Client: The target is a DUF5666 domain-containing protein from Corallococcus: MVDAIYTGMVYSVSSKEVVISDKGTHLPLEIGAGTRVLRDGKAISVTQLKEGEKVRAVVNLVGKSHTREIAVLTGAKARRAAGLR

The starting binder is a nanobody, numbered sequentially along its chain: EVQLQASGGGFVQPGGSLRLSCAASGATSSGFFMGWFRQAPGKEREFVSAISVRNGNTHYYADSVKGRFTISRDNSKNTVYLQMNSLRAEDTATYYCAWMRFSSGGRLEYYWGQGTQVTVSS

How does it sit?

Consultant: Every structure and binding outcome here comes from prediction rather than measurement. The binder's CDR1 and CDR2 loops gather around target Tyr6 and Thr25, while CDR3 reaches target Leu27, Glu30 and Leu61. Framework residues Phe47 and Tyr60 both touch target Val2.

Client: The first step changes Gly106 and Arg107 to Tyr. Both engage target Glu30, through a backbone hydrogen bond and a salt bridge respectively. Does the variant retain less affinity?

Consultant: Yes, it is predicted to retain less, so the parent sequence, our best design so far, stays. No reliable pose emerges, but lost charge or added bulk could be responsible.

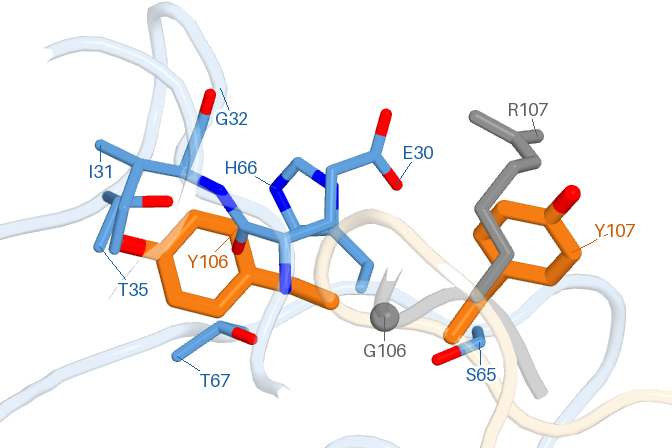
Gly106 and Arg107 to Tyr near target Glu30, with old side chains gray, new ones orange and target residues blue. Dashes in these pictures mark polar contacts in a single prediction; the description keeps to bonds found in a majority of the models.

Client: Arg54 in CDR2 rests against target Thr25. What is the net effect of Arg54 to Phe?

Consultant: A net gain in predicted binding, and it carries forward. The ring contacts target Tyr6, Ile20, Ser21, Asp22, Thr25 and Leu27, a partly hydrophobic strand surface that probably suits it better than a flexible, charged chain. Binder Ser52 and Asn55 gain hydrogen bonds, though Gly106 loses its own.

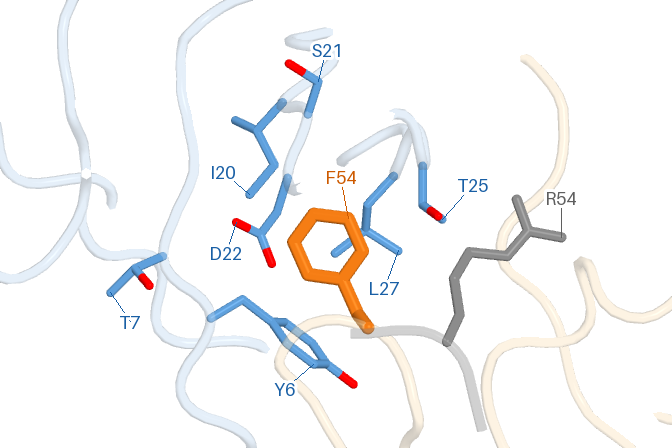
Arg54 to Phe among target Tyr6, Ile20 and Leu27.

Client: Does Phe54 to Leu, on that same patch, make the binder stickier?

Consultant: No, less sticky in the model. Leucine reaches only target Tyr6 and Thr25, and those new hydrogen bonds disappear. Hydrophobicity alone seems insufficient.

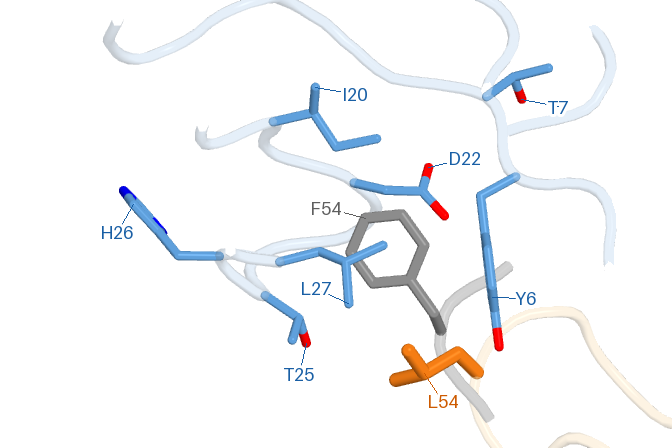
Phe54 to Leu near target Tyr6 and Thr25.

Client: Gly106 now just grazes target Glu17 and Pru28 through Glu30, or rather Pro28 through Glu30. Is binding lost with Gly106 to Ala?

Consultant: Yes, predicted binding declines sharply, leaving no dependable pose. The loop may need glycine's small size or backbone freedom.

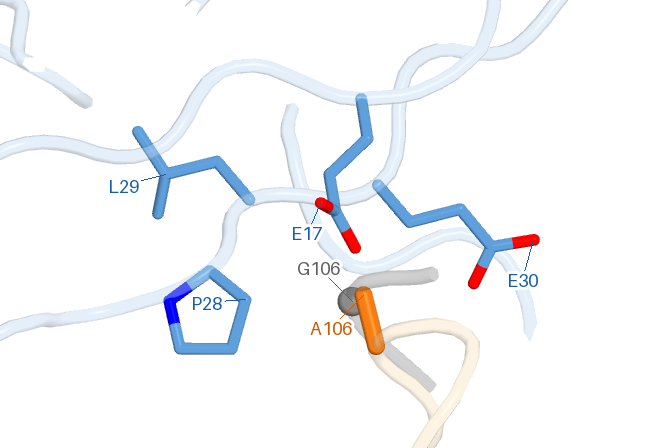
Gly106 to Ala near target Pro28 and Glu30.

Client: Phe33 lies against target Tyr6 and Leu61. How does Phe33 to Pro look?

Consultant: Unremarkable, with computed binding about unchanged, so Phe stays. Proline only brushes those residues, suggesting that this ring contributes little here.

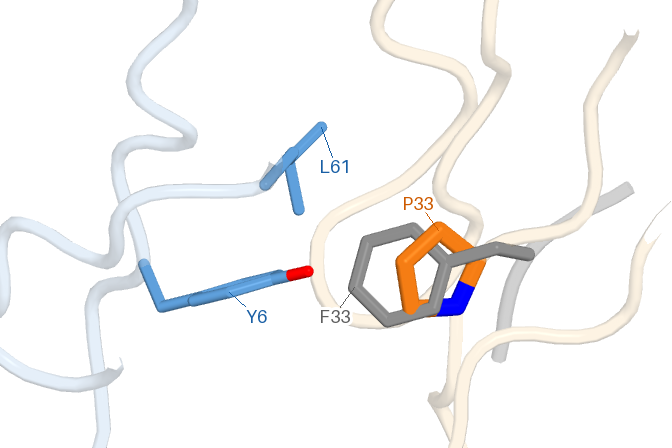
Phe33 to Pro beside target Tyr6 and Leu61.

Client: Gly105's backbone hydrogen-bonds to target Glu17. Does Gly105 to Tyr retain less affinity than the parent sequence?

Consultant: Yes, less is predicted. The pose is uncertain, but a bulky ring might distort the loop.

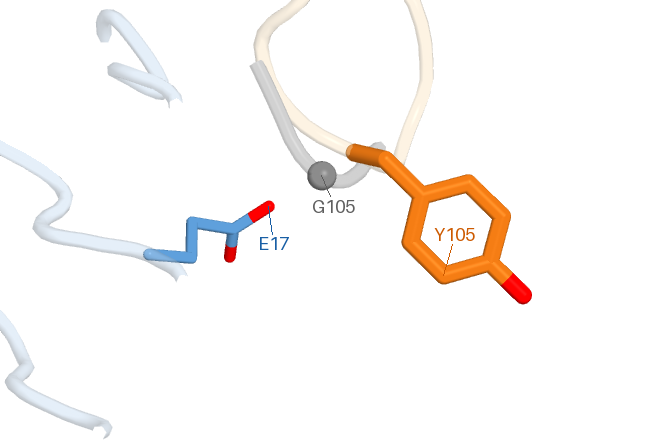
Gly105 to Tyr beside target Glu17.

Client: What is the net effect of Gly105 to Ala with Arg107 to Asn, at the links to target Glu17 and Glu30?

Consultant: A large net loss in modelled binding, without a trustworthy pose. Alanine may strain the loop and asparagine cannot form a salt bridge, but their effects are inseparable here.

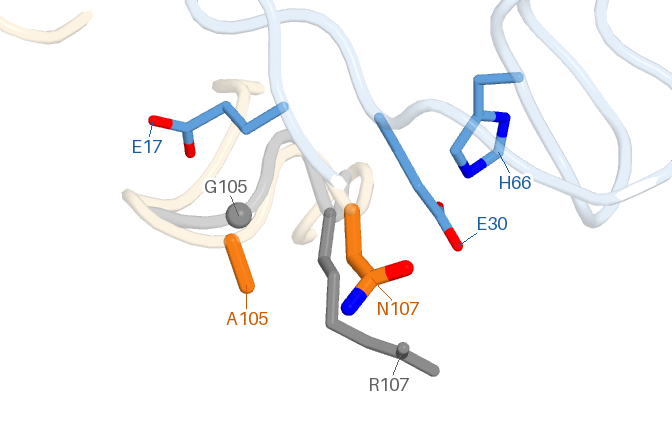
Gly105 to Ala and Arg107 to Asn near target Glu17 and Glu30.

Client: Thr58 has no stable target contact, and Leu108 touches target His66. Do Thr58 to Ser and Leu108 to Arg make the binder stickier?

Consultant: Yes, stickier by prediction, and both enter the parent sequence. Arg108 hydrogen-bonds to the backbone of target Asn60, Leu61, Gly63 and Lys64, while Ser58 makes no lasting contact. Arginine's several donors plausibly suit this loop's carbonyls, although this step isolates neither mutation.

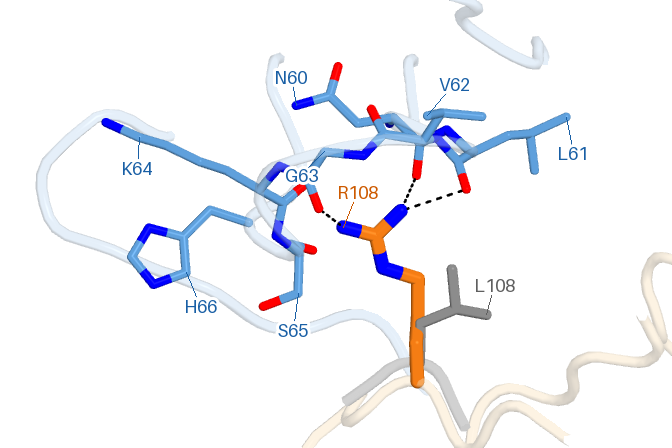
Leu108 to Arg beside target Asn60 through His66.

Client: Ser52 hydrogen-bonds to target Tyr6, and Phe102 covers target Leu27, Pro28 and Val59. Is binding lost with Ser52 to Asn and Phe102 to Leu?

Consultant: No, a large gain is predicted, and both are kept. Asn52 touches target Tyr6 without that bond, and Leu102 gives up target Val59. Binder Tyr110 loses a hydrogen bond, but Phe32 gains contact with target Val59 and Tyr6, plus a backbone hydrogen bond to the latter. Perhaps the smaller leucine lets Phe32 settle in, though either mutation could contribute.

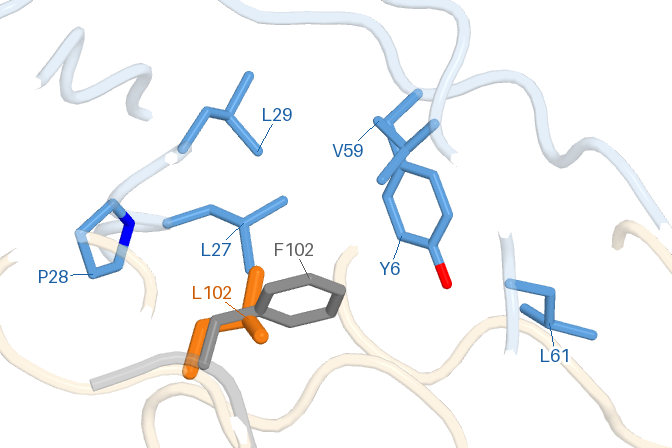
Phe102 to Leu near target Leu27, Pro28 and Val59.

Client: Phe54's patch now includes target His26. How does Phe54 to Ser look?

Consultant: Poor; predicted binding deteriorates greatly. Serine merely skims target Tyr6 and Thr25, probably leaving the patch uncovered, and binder Phe32 and Asn55 each lose a hydrogen bond.

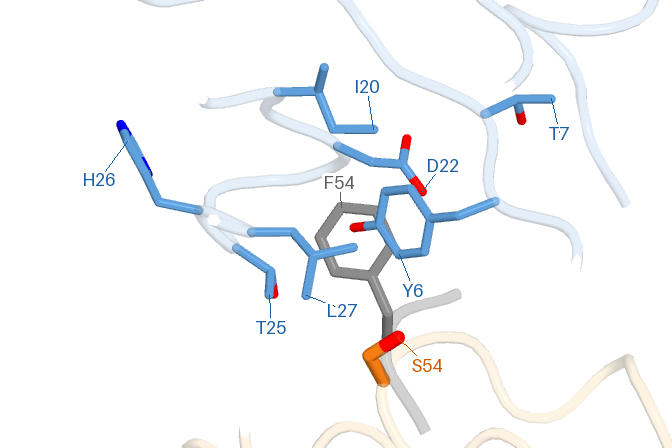
Phe54 to Ser near target Tyr6, Thr25 and His26.

Client: Phe32 sits among target Tyr6, Leu27, Val59 and Leu61. Does Phe32 to Tyr retain less affinity?

Consultant: Yes, far less in the model. The backbone hydrogen bond survives, but contact with target Val59 goes. A hydroxyl may fit badly in this nonpolar space.

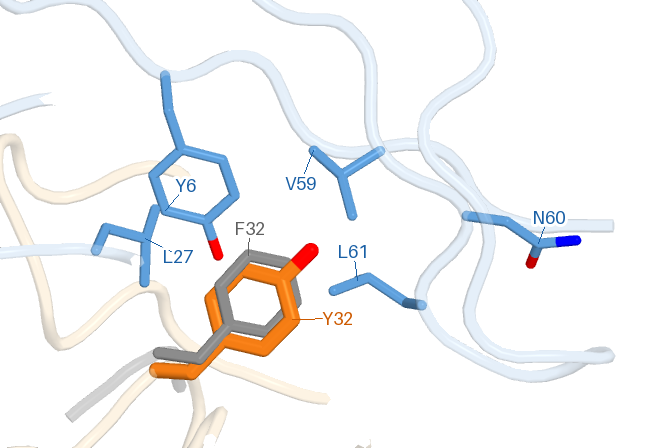
Phe32 to Tyr among target Tyr6, Val59 and Leu61.

Client: Arg108 currently bonds to the backbone of target Asn60, Leu61 and Gly63. What is the net effect of Arg108 to Glu?

Consultant: A large predicted loss in binding. Glutamate lies against target Lys64 and Ser65 without those bonds, presumably because it cannot donate hydrogens to carbonyls.

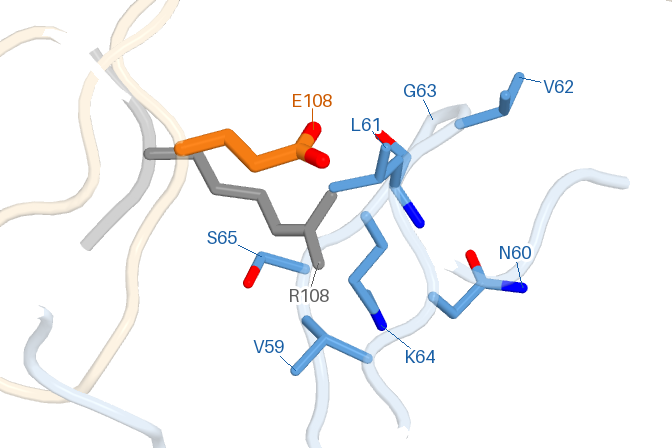
Arg108 to Glu beside target Asn60 through Ser65.

Client: Do Gly105 to Ser and Arg108 to Leu, at the bonds to target Glu17 and that same backbone, make it stickier?

Consultant: No, it is expected to be much less sticky, and its placement is unclear. Leucine cannot supply arginine's hydrogen bonds, and serine may disturb CDR3.

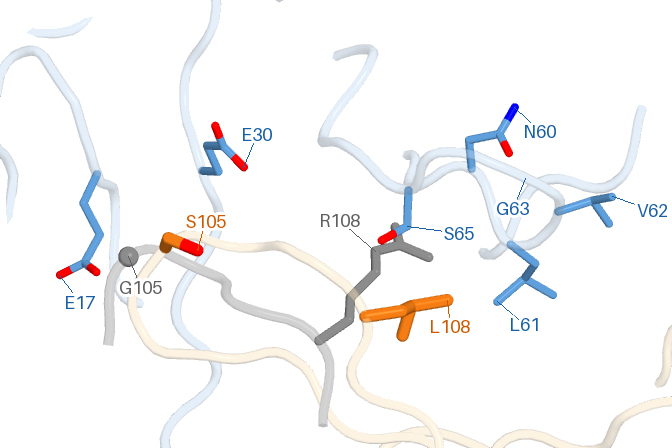
Gly105 to Ser and Arg108 to Leu near target Glu17 and Leu61.

Client: Phe32 and Phe54 both touch target Tyr6 and Leu27. Is binding lost with Phe32 to Tyr and Phe54 to Arg?

Consultant: Yes, computed binding declines steeply. There is no reliable pose to inspect, but each replacement also fares worse than Phe separately.

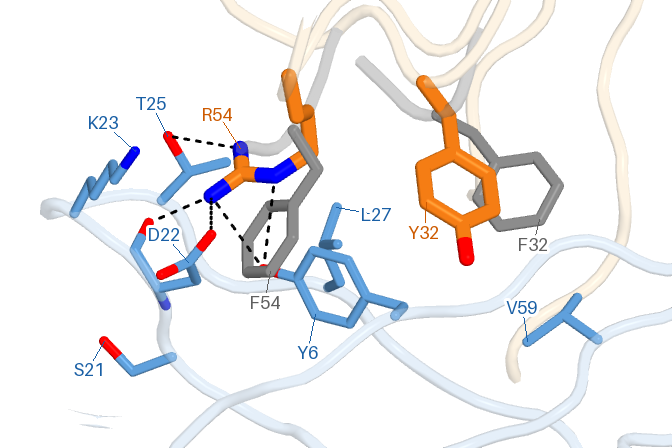
Phe32 to Tyr and Phe54 to Arg around target Tyr6 and Leu27.

Client: Asn52 adjoins Phe54 on target Tyr6. How do Asn52 to Leu and Phe54 to Trp look?

Consultant: Poor; modelled binding deteriorates markedly. Leu52 still touches target Tyr6 and Trp54 covers most of the patch, yet binder Phe32 loses its hold on target Tyr6 and Leu27. The larger ring may displace it, though leucine could share the blame.

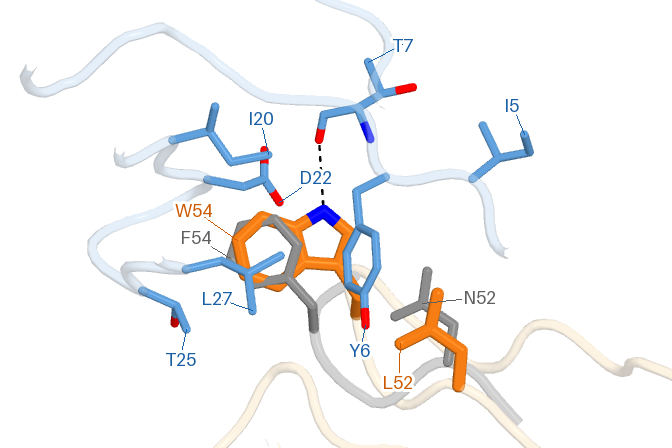
Asn52 to Leu and Phe54 to Trp near target Tyr6 and Ile20.

Client: Take Phe54 to Ile on the target's Tyr6 patch, with Arg108 to Tyr at its Leu61 loop. Does that retain less affinity?

Consultant: Yes, far less is predicted, with no settled pose. Isoleucine lacks a flat ring and tyrosine lacks multiple donors, so both sites may suffer.

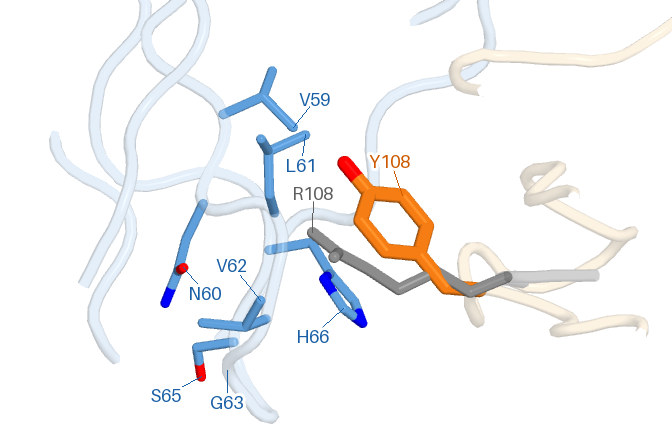
Arg108 to Tyr near target Asn60, Leu61 and Gly63.

Client: Phe32 and Phe33 share target Leu61, and Phe33 also meets target Val62. What is the net effect of Phe32 to Ala with Phe33 to Trp?

Consultant: A large net loss in computed binding. Ala32 keeps only its backbone bond to target Tyr6, and Trp33 touches only target Leu61. Extra bulk next door apparently cannot replace the missing ring.

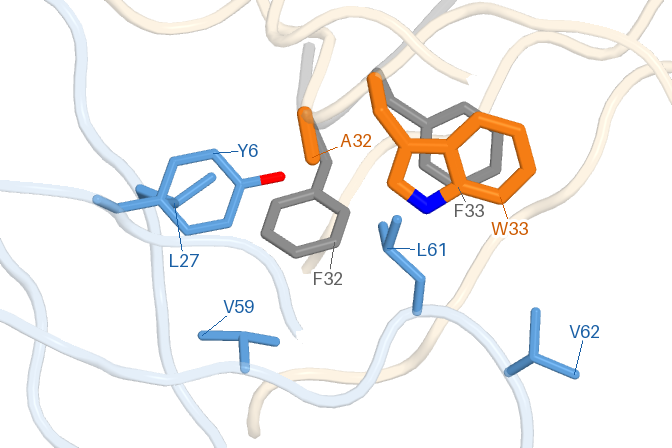
Phe32 to Ala and Phe33 to Trp near target Tyr6 and Leu61.

Client: Do Phe54 to Lys and Gly105 to Asn, at the contacts with the target's Tyr6 patch and Glu17, make it stickier?

Consultant: No, far less sticky by prediction. Without a credible pose, I can only infer that losing the ring, the glycine's flexibility or both is costly.

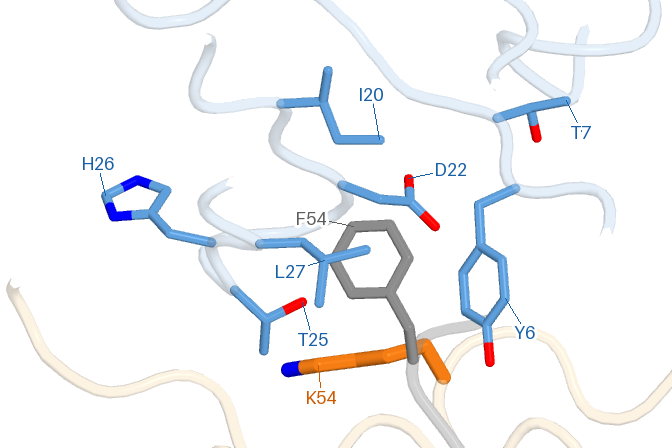
Phe54 to Lys near target Tyr6, Asp22 and Leu27.

Client: Ser104 brushes target Glu17 and Pro28, while Arg108 bonds to the target backbone. Is binding lost with Ser104 to Thr and Arg108 to Lys?

Consultant: Yes, predicted binding declines sharply. Yet Lys108 bonds to the same target residues, Thr104 still grazes target Glu17, and elsewhere only Phe33's contact with target Val62 goes. The contacts do not explain so large a drop.

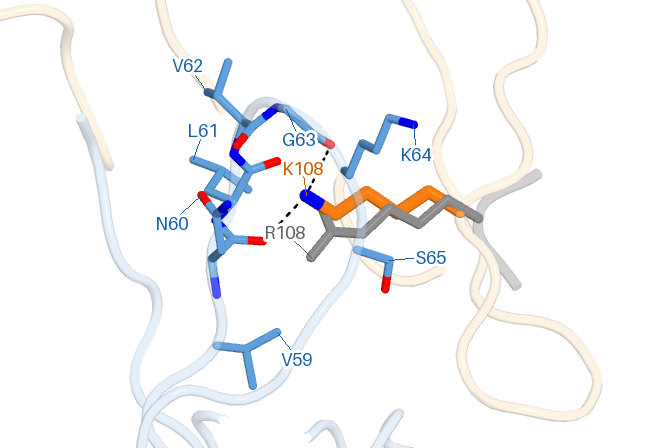
Arg108 to Lys near target Asn60, Leu61 and Gly63.

Client: Which design comes out best?

Consultant: The one carrying Ser52 to Asn, Arg54 to Phe, Thr58 to Ser, Phe102 to Leu and Leu108 to Arg, predicted to bind far better than the start: EVQLQASGGGFVQPGGSLRLSCAASGATSSGFFMGWFRQAPGKEREFVSAINVFNGNSHYYADSVKGRFTISRDNSKNTVYLQMNSLRAEDTATYYCAWMRLSSGGRREYYWGQGTQVTVSS

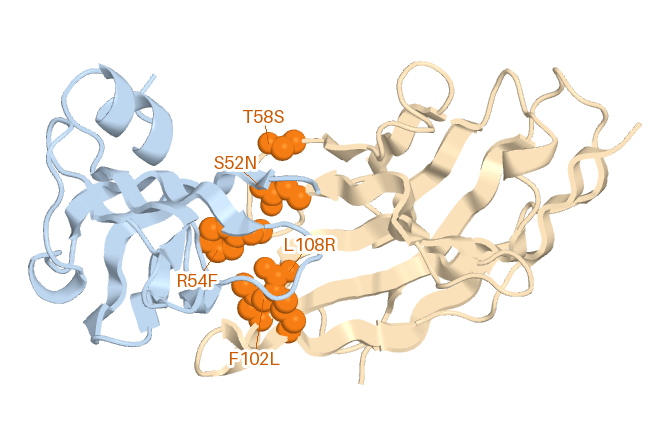
The final complex, with the target pale blue, the binder pale orange and mutated side chains as orange spheres.

Client: So what does this target want from a binder?

Consultant: The predictions favor phenylalanines at binder positions 32 and 54, covering the strands around target Tyr6 and Leu27, and arginine at 108, donating hydrogen bonds to the backbone around target Leu61. They favor binder Asn52 and Leu102 as a pair, and glycines at 105 and 106. Framework residues Phe37, Phe47 and Tyr60 add nonpolar contacts, though no step probes them.

They argue against replacing those glycines, adding a hydroxyl at 32, putting a small, aliphatic or positively charged side chain at 54, or placing an acid at 108.